# Exploring a nanobody interface with a histidine phosphatase family protein

The target is a histidine phosphatase family protein from Pseudomonadota.

Target sequence: MKRLTLVRHAKSDWSLPGQADWDRPLNRRGQRDAPEMARRLRSRRLKPDAMLSSPAVRALTTATVMARELKLPAARLRQDERLYLASAEDMLAVIRELGGDARHLMLFGHNPGITDFANRLSAGEHIDNLPTCGVFTAAFDVDRWAEIDWGGGIEPEFDYPKNHT

Starting nanobody, numbered sequentially rather than by an antibody scheme: QVQLVESGGGLVQPGGSLRLSCVDSRSTFEYQILNWYRQAPGKERELVAALSENGFTRYADSVKGRFTISRDNAKNTVYLQMRDLKPEDTAVYYCNLFNLLTQEYAPWGQGTQVTVSS

The two are predicted to dock like this:
Amino acid sequence: MKRLTLVRHAKSDWSLPGQADWDRPLNRRGQRDAPEMARRLRSRRLKPDAMLSSPAVRALTTATVMARELKLPAARLRQDERLYLASAEDMLAVIRELGGDARHLMLFGHNPGITDFANRLSAGEHIDNLPTCGVFTAAFDVDRWAEIDWGGGIEPEFDYPKNHT
Amino acid sequence: QVQLVESGGGLVQPGGSLRLSCVDSRSTFEYQILNWYRQAPGKERELVAALSENGFTRYADSVKGRFTISRDNAKNTVYLQMRDLKPEDTAVYYCNLFNLLTQEYAPWGQGTQVTVSS
Repeated sequence: MKRLTLVRHAKSDWSLPGQADWDRPLNRRGQRDAPEMARRLRSRRLKPDAMLSSPAVRALTTATVMARELKLPAARLRQDERLYLASAEDMLAVIRELGGDARHLMLFGHNPGITDFANRLSAGEHIDNLPTCGVFTAAFDVDRWAEIDWGGGIEPEFDYPKNHT
Repeated sequence: QVQLVESGGGLVQPGGSLRLSCVDSRSTFEYQILNWYRQAPGKERELVAALSENGFTRYADSVKGRFTISRDNAKNTVYLQMRDLKPEDTAVYYCNLFNLLTQEYAPWGQGTQVTVSS
């Protein structure tokens, strides 16, 4: 059994003229939401043991903050440039290649690809939009990450910062 | 007050090489993205290379294959190895640290001039 958690990066800032998209940082809301969503995962006794992130600053920051909250060693957080603004197909390929020995893998990425990815992995109800710092988790009845496929996600769960206001 | 100090610039002929260094004796590299930027006269400052804590690197398209960013953790030093230099690489080069936890850039240093001219 493998568990996959998809995270759309937390809310970012558009305020700096001339700043490349790769370099956009989290805003204050994003900086508050990222540790909160990690704490919710921890309170559910979920123990992610590896992370894959887009190298964009907003995704990497979200992953780094959450790794700290979940006490994940830095060596277990990896970046791959194929995750930057990736399609669902790109994300599947990266997970199949790099998922390794993880039992519970987290992937940090961007819309619209990550919403599309969540929907195509699950046989469950359609998600209109994964909001910033939104968290989608599903289990896969496979032995290796290379075996995950569309529609194989069971027991899907969806959470997001405003879900418990 | 000690801050980021860039060095290793100079005048070089086209096709030549330089190695830039950046030192901050007060910083650790934990939770930092290590960056090299450059600014040519009349142009905006642009990212040249970035290095994250776990070794991921990113380069501007104009320098891919010619420039290499690296670090020496024992010396708290970031390097930019520049090879096959072209006149278009003429600029002031700056290093900078971006803190992933605070979402802030370190103060900019004075930079180091690289001039590529025959």

All structures and binding changes here were computed, not measured, and outcomes reflect how a structure prediction model scored each variant's interface.

## 1. S52R and Y105S

The starting nanobody served as the template, the best design so far, on which each variant was built. Its Ser52, in CDR2, hydrogen-bonded to Gln79 on a target strand, while Tyr105, in CDR3, only grazed target Gln19.

With S52R and Y105S together, predicted affinity decreased, and the template was kept. Arg52 retained the Gln79 bond and reached the target's Leu60 and Pro55 backbone, but Ser105 made no lasting contact and binder Leu100 lost touch with target Thr64. The long arginine may have disturbed neighboring packing, although either change could have been responsible.

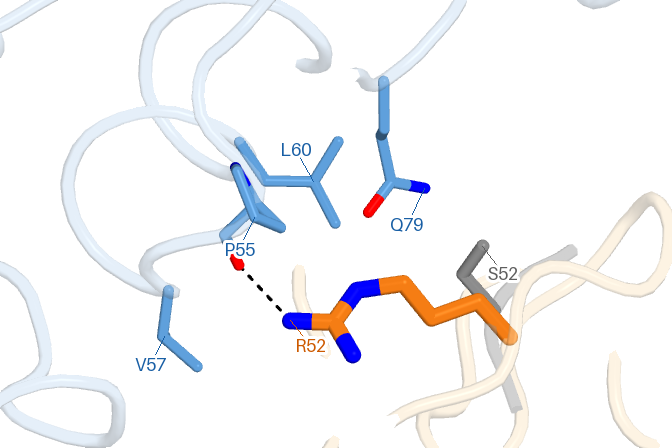
S52R beside target Pro55, Val57, Leu60 and Gln79, with the old side chain gray, the new one orange and the target's residues blue. Dashes in these pictures mark polar contacts in a single prediction; the text follows the consensus of the predictions, so the two can differ.

## 2. R58Y and Y105L

In CDR2, Arg58 lay against target Trp22 and formed a salt bridge with target Asp23. This variant combined R58Y with Y105L, at the tyrosine that skimmed target Gln19.

The predicted effect was strongly negative. Tyr58 still met Trp22, Leu105 reached target Leu16, and binder Tyr31 and Leu47 picked up contacts, but the salt bridge was gone. The extra packing may have been a poor substitute for pairing with Asp23's charge, though the two changes were not separated.

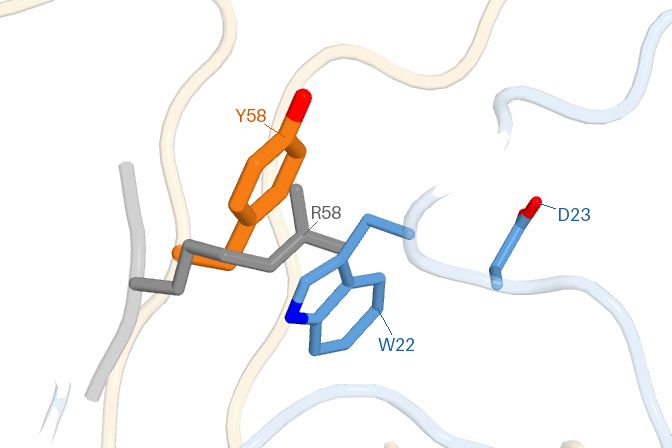
R58Y with target Trp22 and Asp23.

## 3. L100R and T102I

Both L100R and T102I fell in CDR3. Leu100 rested on Leu60, Thr61 and Thr64 along a target helix, whereas Thr102 only brushed target Gln31.

This variant was far inferior by the score, and the model could not place it on the target with confidence. Leu100 had the more substantial contacts, making its replacement the likelier cause, but this pair alone could not establish that.

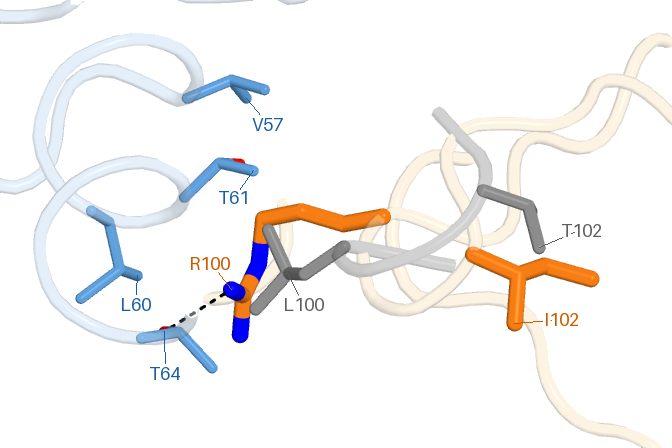
L100R and T102I near target Val57, Leu60, Thr61 and Thr64.

## 4. F98M and Q103Y

F98M replaced a CDR3 ring that sat against target Pro25 and Val57. Q103Y replaced a glutamine in the same loop that touched target Pro25, Leu26, Gln31 and Thr61, hydrogen-bonding to Thr61 and the Leu26 backbone.

Predicted affinity decreased sharply. Met98 made only glancing contact with Val57 and Thr61, while Tyr103 lay against target Gln31, Thr61 and Val65 without either hydrogen bond. Both positions had let go of Pro25, so the loop probably lost polar anchoring and close packing at once.

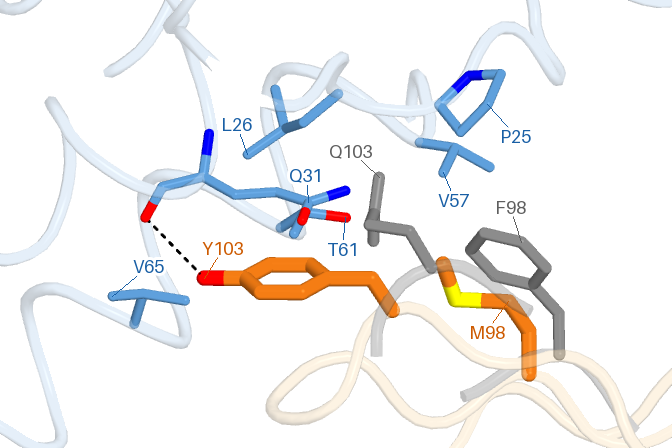
Q103Y and F98M among target Pro25, Leu26, Gln31, Val57, Thr61 and Val65.

## 5. L100R

Here L100R was made alone, replacing the leucine that covered target Leu60, Thr61 and Thr64.

The predicted effect was again strongly negative, with no reliable binding arrangement. T102I was therefore not needed to produce such a loss. Leucine can nestle against another leucine and the methyl groups of threonines, and a long, charged arginine probably could not reproduce that nonpolar fit.

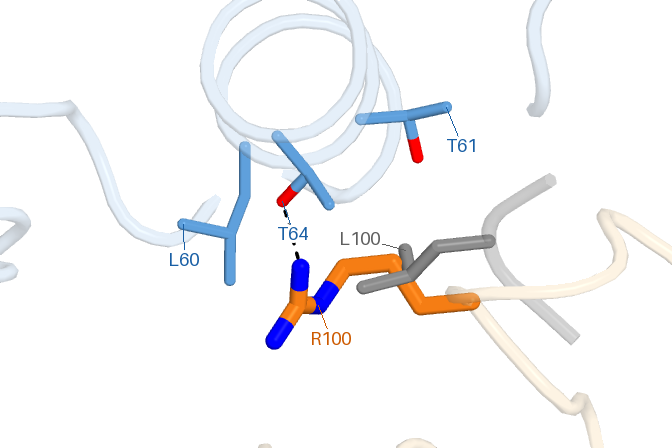
L100R with target Leu60, Thr61 and Thr64.

## 6. L101Q and Q103T

In CDR3, Leu101 leaned on target Arg68, and Gln103 hydrogen-bonded to target Thr61 and the Leu26 backbone. The changes were L101Q and Q103T.

By the score, the pair was much inferior to the template. The nanobody shifted on the target, with Gln101 bonding to Arg68, Thr103 to target Gln31, and binder Tyr37 and Tyr105 to target Asp23. However, both original bonds from position 103 disappeared, along with binder Arg58's salt bridge and binder Tyr31's contact with target Thr64. Threonine may have been too short to preserve the original anchoring, though L101Q could also have contributed.

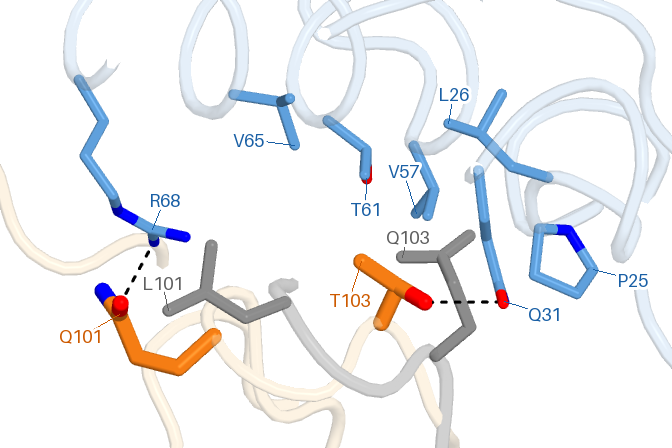
Q103T and L101Q with nearby target residues including Leu26, Gln31, Thr61 and Arg68.

## 7. S52T and R58I

Two CDR2 changes came together, S52T and R58I. Ser52 had bonded to target Gln79, and Arg58 had engaged target Trp22 and Asp23.

Predicted affinity decreased. Thr52 kept the hydrogen bond and added packing against target Leu60 and Gln79, while Ile58 touched target Trp22 and Pro55. Binder Glu44 and Tyr105 also gained contacts. The clearest casualty was the Asp23 salt bridge, which suggested, without proving, that position 58 was responsible.

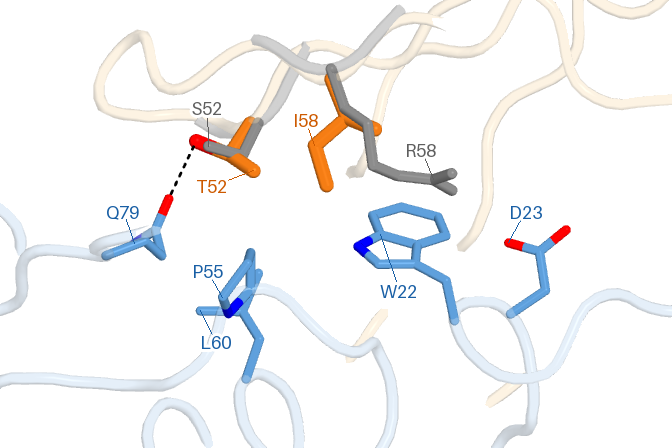
S52T and R58I with target Trp22, Asp23, Pro55, Leu60 and Gln79.

## 8. R58S

The single change R58S put a small, neutral side chain in place of the arginine that met target Trp22 and Asp23.

The predicted effect was negative. Ser58 still touched Trp22, and binder Glu44, Leu47 and Tyr105 found additional contacts, but nothing replaced the salt bridge. Tyrosine, isoleucine and serine had now all kept a Trp22 contact in variants that scored lower, pointing to arginine's positive charge as the likely missing ingredient.

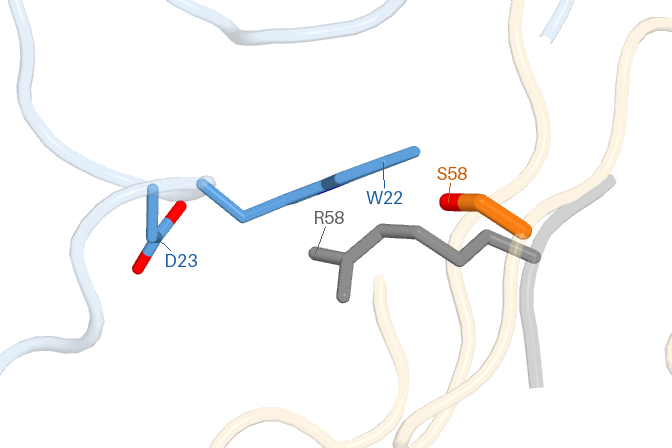
R58S beside target Trp22 and Asp23.

## 9. N54M and Q103T

Asn54, in CDR2, hydrogen-bonded to Gln79 and the Leu77 backbone on the target's strand. N54M was paired with Q103T, at the glutamine that bonded to target Leu26 and Thr61.

A large decrease in predicted affinity followed, and the model settled on no dependable complex. Methionine cannot reproduce an amide's hydrogen bonding, and threonine lacks glutamine's reach. Two separate anchors were plausibly weakened, with the share of each unknown.

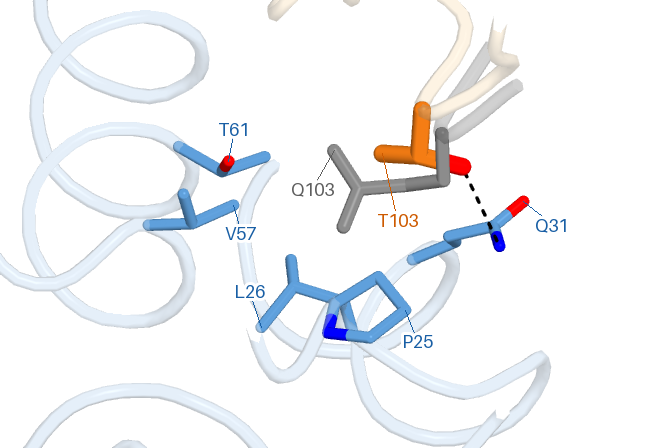
Q103T with target Pro25, Leu26, Gln31, Val57 and Thr61.

## 10. T28S

T28S removed a methyl group from a CDR1 threonine that had no consistent contact with the target.

Predicted affinity was essentially unchanged, so the template kept Thr28. Ser28 also stayed clear of the target, and a conservative change outside the interface presumably had little to act on.

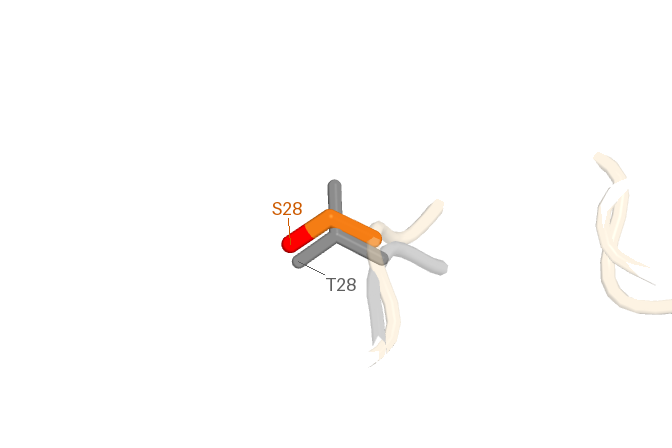
T28S, with no target residue near enough to be drawn.

## 11. S52F and L101K

This variant combined S52F, at the serine bonded to target Gln79, with L101K, at the leucine resting on target Arg68.

It proved far inferior by the score, and its placement was too uncertain to read contacts from. Phenylalanine lacks serine's hydroxyl and needs much more room, while lysine could have brought a positive charge close to Arg68. Either might explain the loss.

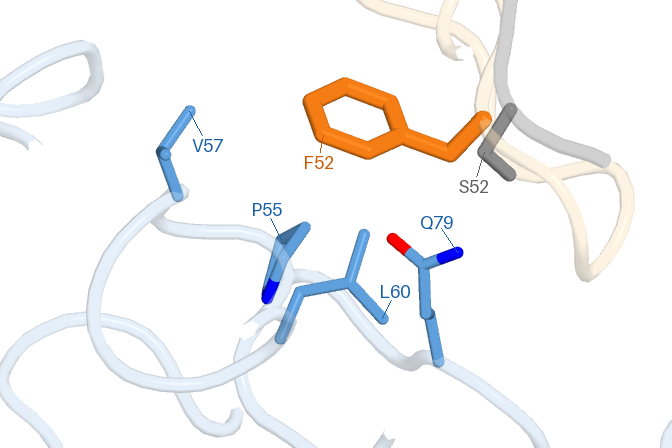
S52F, with the variant laid onto the template's pose, near target Pro55, Val57, Leu60 and Gln79.

## 12. L100S

L100S introduced a small, polar residue where leucine lay across target Leu60, Thr61 and Thr64.

Predicted affinity decreased steeply, and no trustworthy pose emerged. Since serine and arginine each did this alone, excess bulk or charge could not be the whole explanation. The common factor was probably the loss of leucine's hydrophobic packing against the helix.

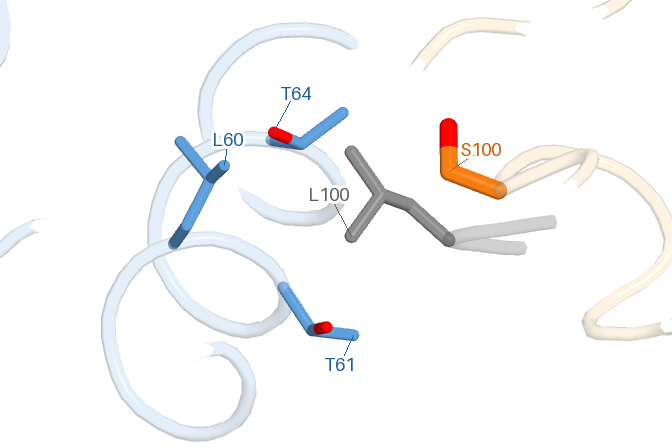
L100S, with the variant overlaid on the template's pose, beside target Leu60, Thr61 and Thr64.

## 13. I33H and Y105E

I33H and Y105E changed two residues with only light contacts: CDR1 Ile33 near target Val57 and Leu60, and CDR3 Tyr105 near target Gln19.

Their joint predicted effect was strongly negative. His33 pressed against Val57, and Glu105 had no stable partner. Binder Phe98 lost Val57, binder Gln103 lost target Pro25, and the contact with target Thr64 made by binder Tyr31 vanished as binder Leu101 gained one. Histidine may have displaced Phe98, but the glutamate's role remained unresolved.

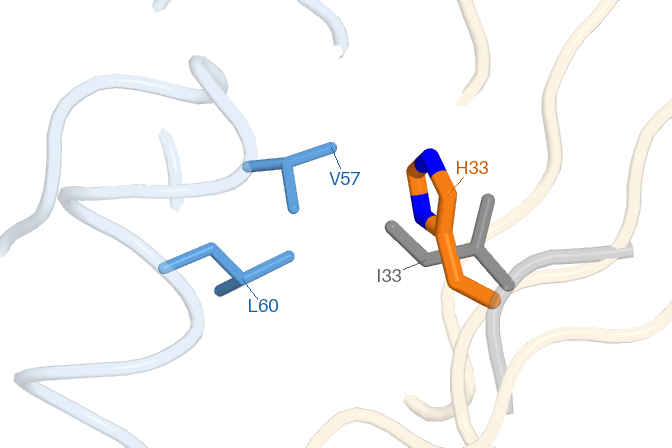
I33H next to target Val57 and Leu60.

## 14. N54D and L100T

N54D replaced the amide that bonded to target Leu77 and Gln79, and L100T shortened the side chain covering target Leu60, Thr61 and Thr64.

The score placed this variant far below the template, and the model was unsure where it would sit. Aspartate lacks asparagine's side-chain hydrogen-bond donor, while threonine offers less nonpolar surface than leucine. The earlier results at position 100 made L100T a plausible cause, leaving the effect of N54D unknown.

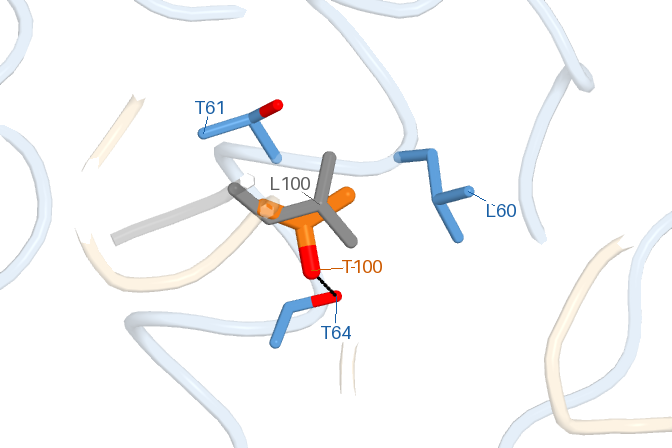
L100T with target Leu60, Thr61 and Thr64.

## 15. S52T

S52T was now made by itself, adding a methyl group to the serine that bonded to target Gln79.

Predicted affinity increased, and this variant became the template. Thr52 preserved the hydrogen bond and also packed against Gln79, while binder Asn54 gained a bond to the target's Ala74 backbone. The methyl probably supplied a little packing without the bulk of arginine or phenylalanine. This result also pointed to R58I as the liability in variant 7.

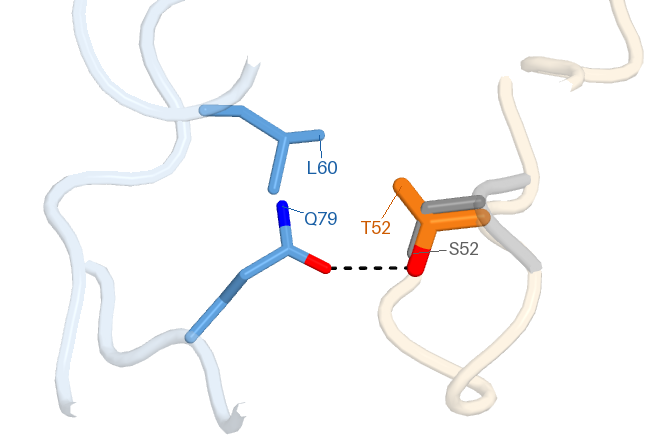
S52T with target Leu60 and Gln79.

## 16. Q103H

On the template carrying Thr52, Q103H replaced the glutamine that touched target Pro25, Leu26, Gln31 and Thr61 and bonded to Leu26 and Thr61.

The predicted effect was large and negative, so the change was dropped. His103 kept only the contact with Gln31. Histidine can form hydrogen bonds, but its rigid ring apparently could not match the geometry of glutamine's flexible amide, just as tyrosine and threonine had not.

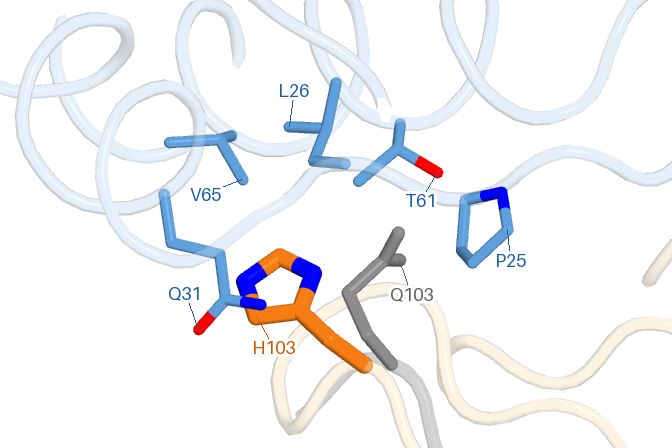
Q103H among target Pro25, Leu26, Gln31, Thr61 and Val65.

## 17. T52S and E53Y

T52S restored serine where threonine bonded to and packed against target Gln79. Next door in CDR2, E53Y replaced a glutamate that scarcely reached target Ala74.

The variant was superior by the score and became the template. Ser52 kept the Gln79 bond, while Tyr53 both packed against and hydrogen-bonded to target Thr64. Binder Asn54 bonded to Gln79 in place of the Ala74 backbone, and binder Leu100 gave up its Thr64 contact. Tyrosine's ring and hydroxyl likely suited the threonine's mix of nonpolar and polar groups.

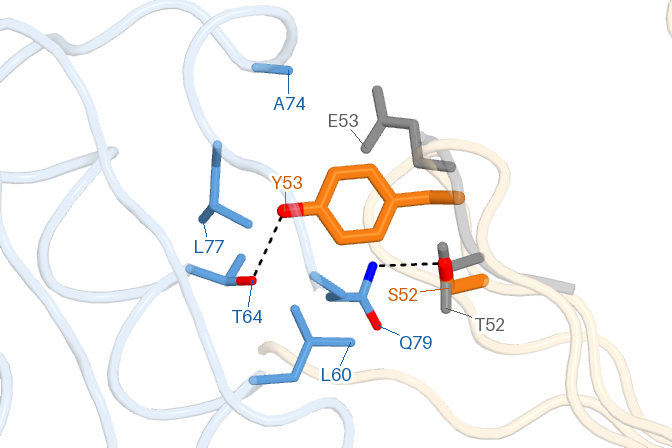
T52S and E53Y with target Leu60, Thr64, Ala74, Leu77 and Gln79.

## The best design

Variant 17 was the best overall, with a confidently modelled interface and higher predicted affinity than the starting nanobody. Because position 52 had returned to serine, E53Y was the only net change and accounted for that gain. Thr52 and Tyr53 were never tried together.

Final sequence: QVQLVESGGGLVQPGGSLRLSCVDSRSTFEYQILNWYRQAPGKERELVAALSYNGFTRYADSVKGRFTISRDNAKNTVYLQMRDLKPEDTAVYYCNLFNLLTQEYAPWGQGTQVTVSS

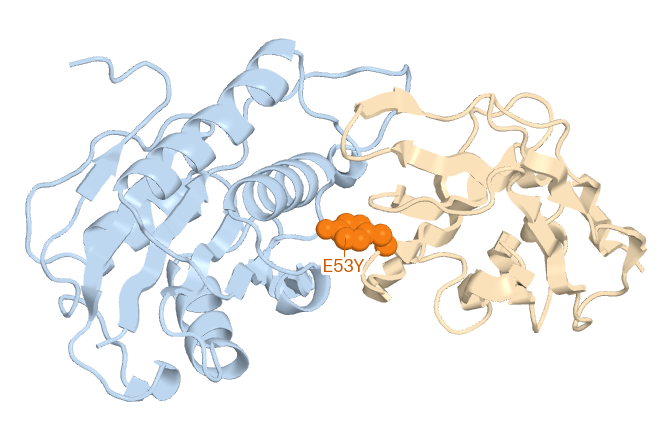
The final complex, with the target pale blue, the binder pale orange and the side chain differing from the start shown as orange spheres.

## What this target wants from a binder

The predictions favored three CDR residues most clearly: hydrophobic Leu100 on target Leu60 and Thr61, the flexible amide of Gln103 bonding to target Leu26 and Thr61, and positively charged Arg58 paired with target Asp23. They also favored tyrosine at binder position 53 to engage target Thr64, and a small hydroxyl-bearing residue at 52 for target Gln79.

Binder Asn54, Phe98 and Leu101 supplied further contacts but were changed only in pairs, so the case for keeping them was less direct. Binder Tyr31, on target Thr64 and Arg68, and Phe56, on target Pro55, Gln79 and Glu81, were never varied.

The predictions argued against polar or charged residues at binder position 100, rings or shorter side chains at 103, removing the charge at 58 and, more tentatively, bulk at 52. New contacts elsewhere did not make up for losing one of the main anchors.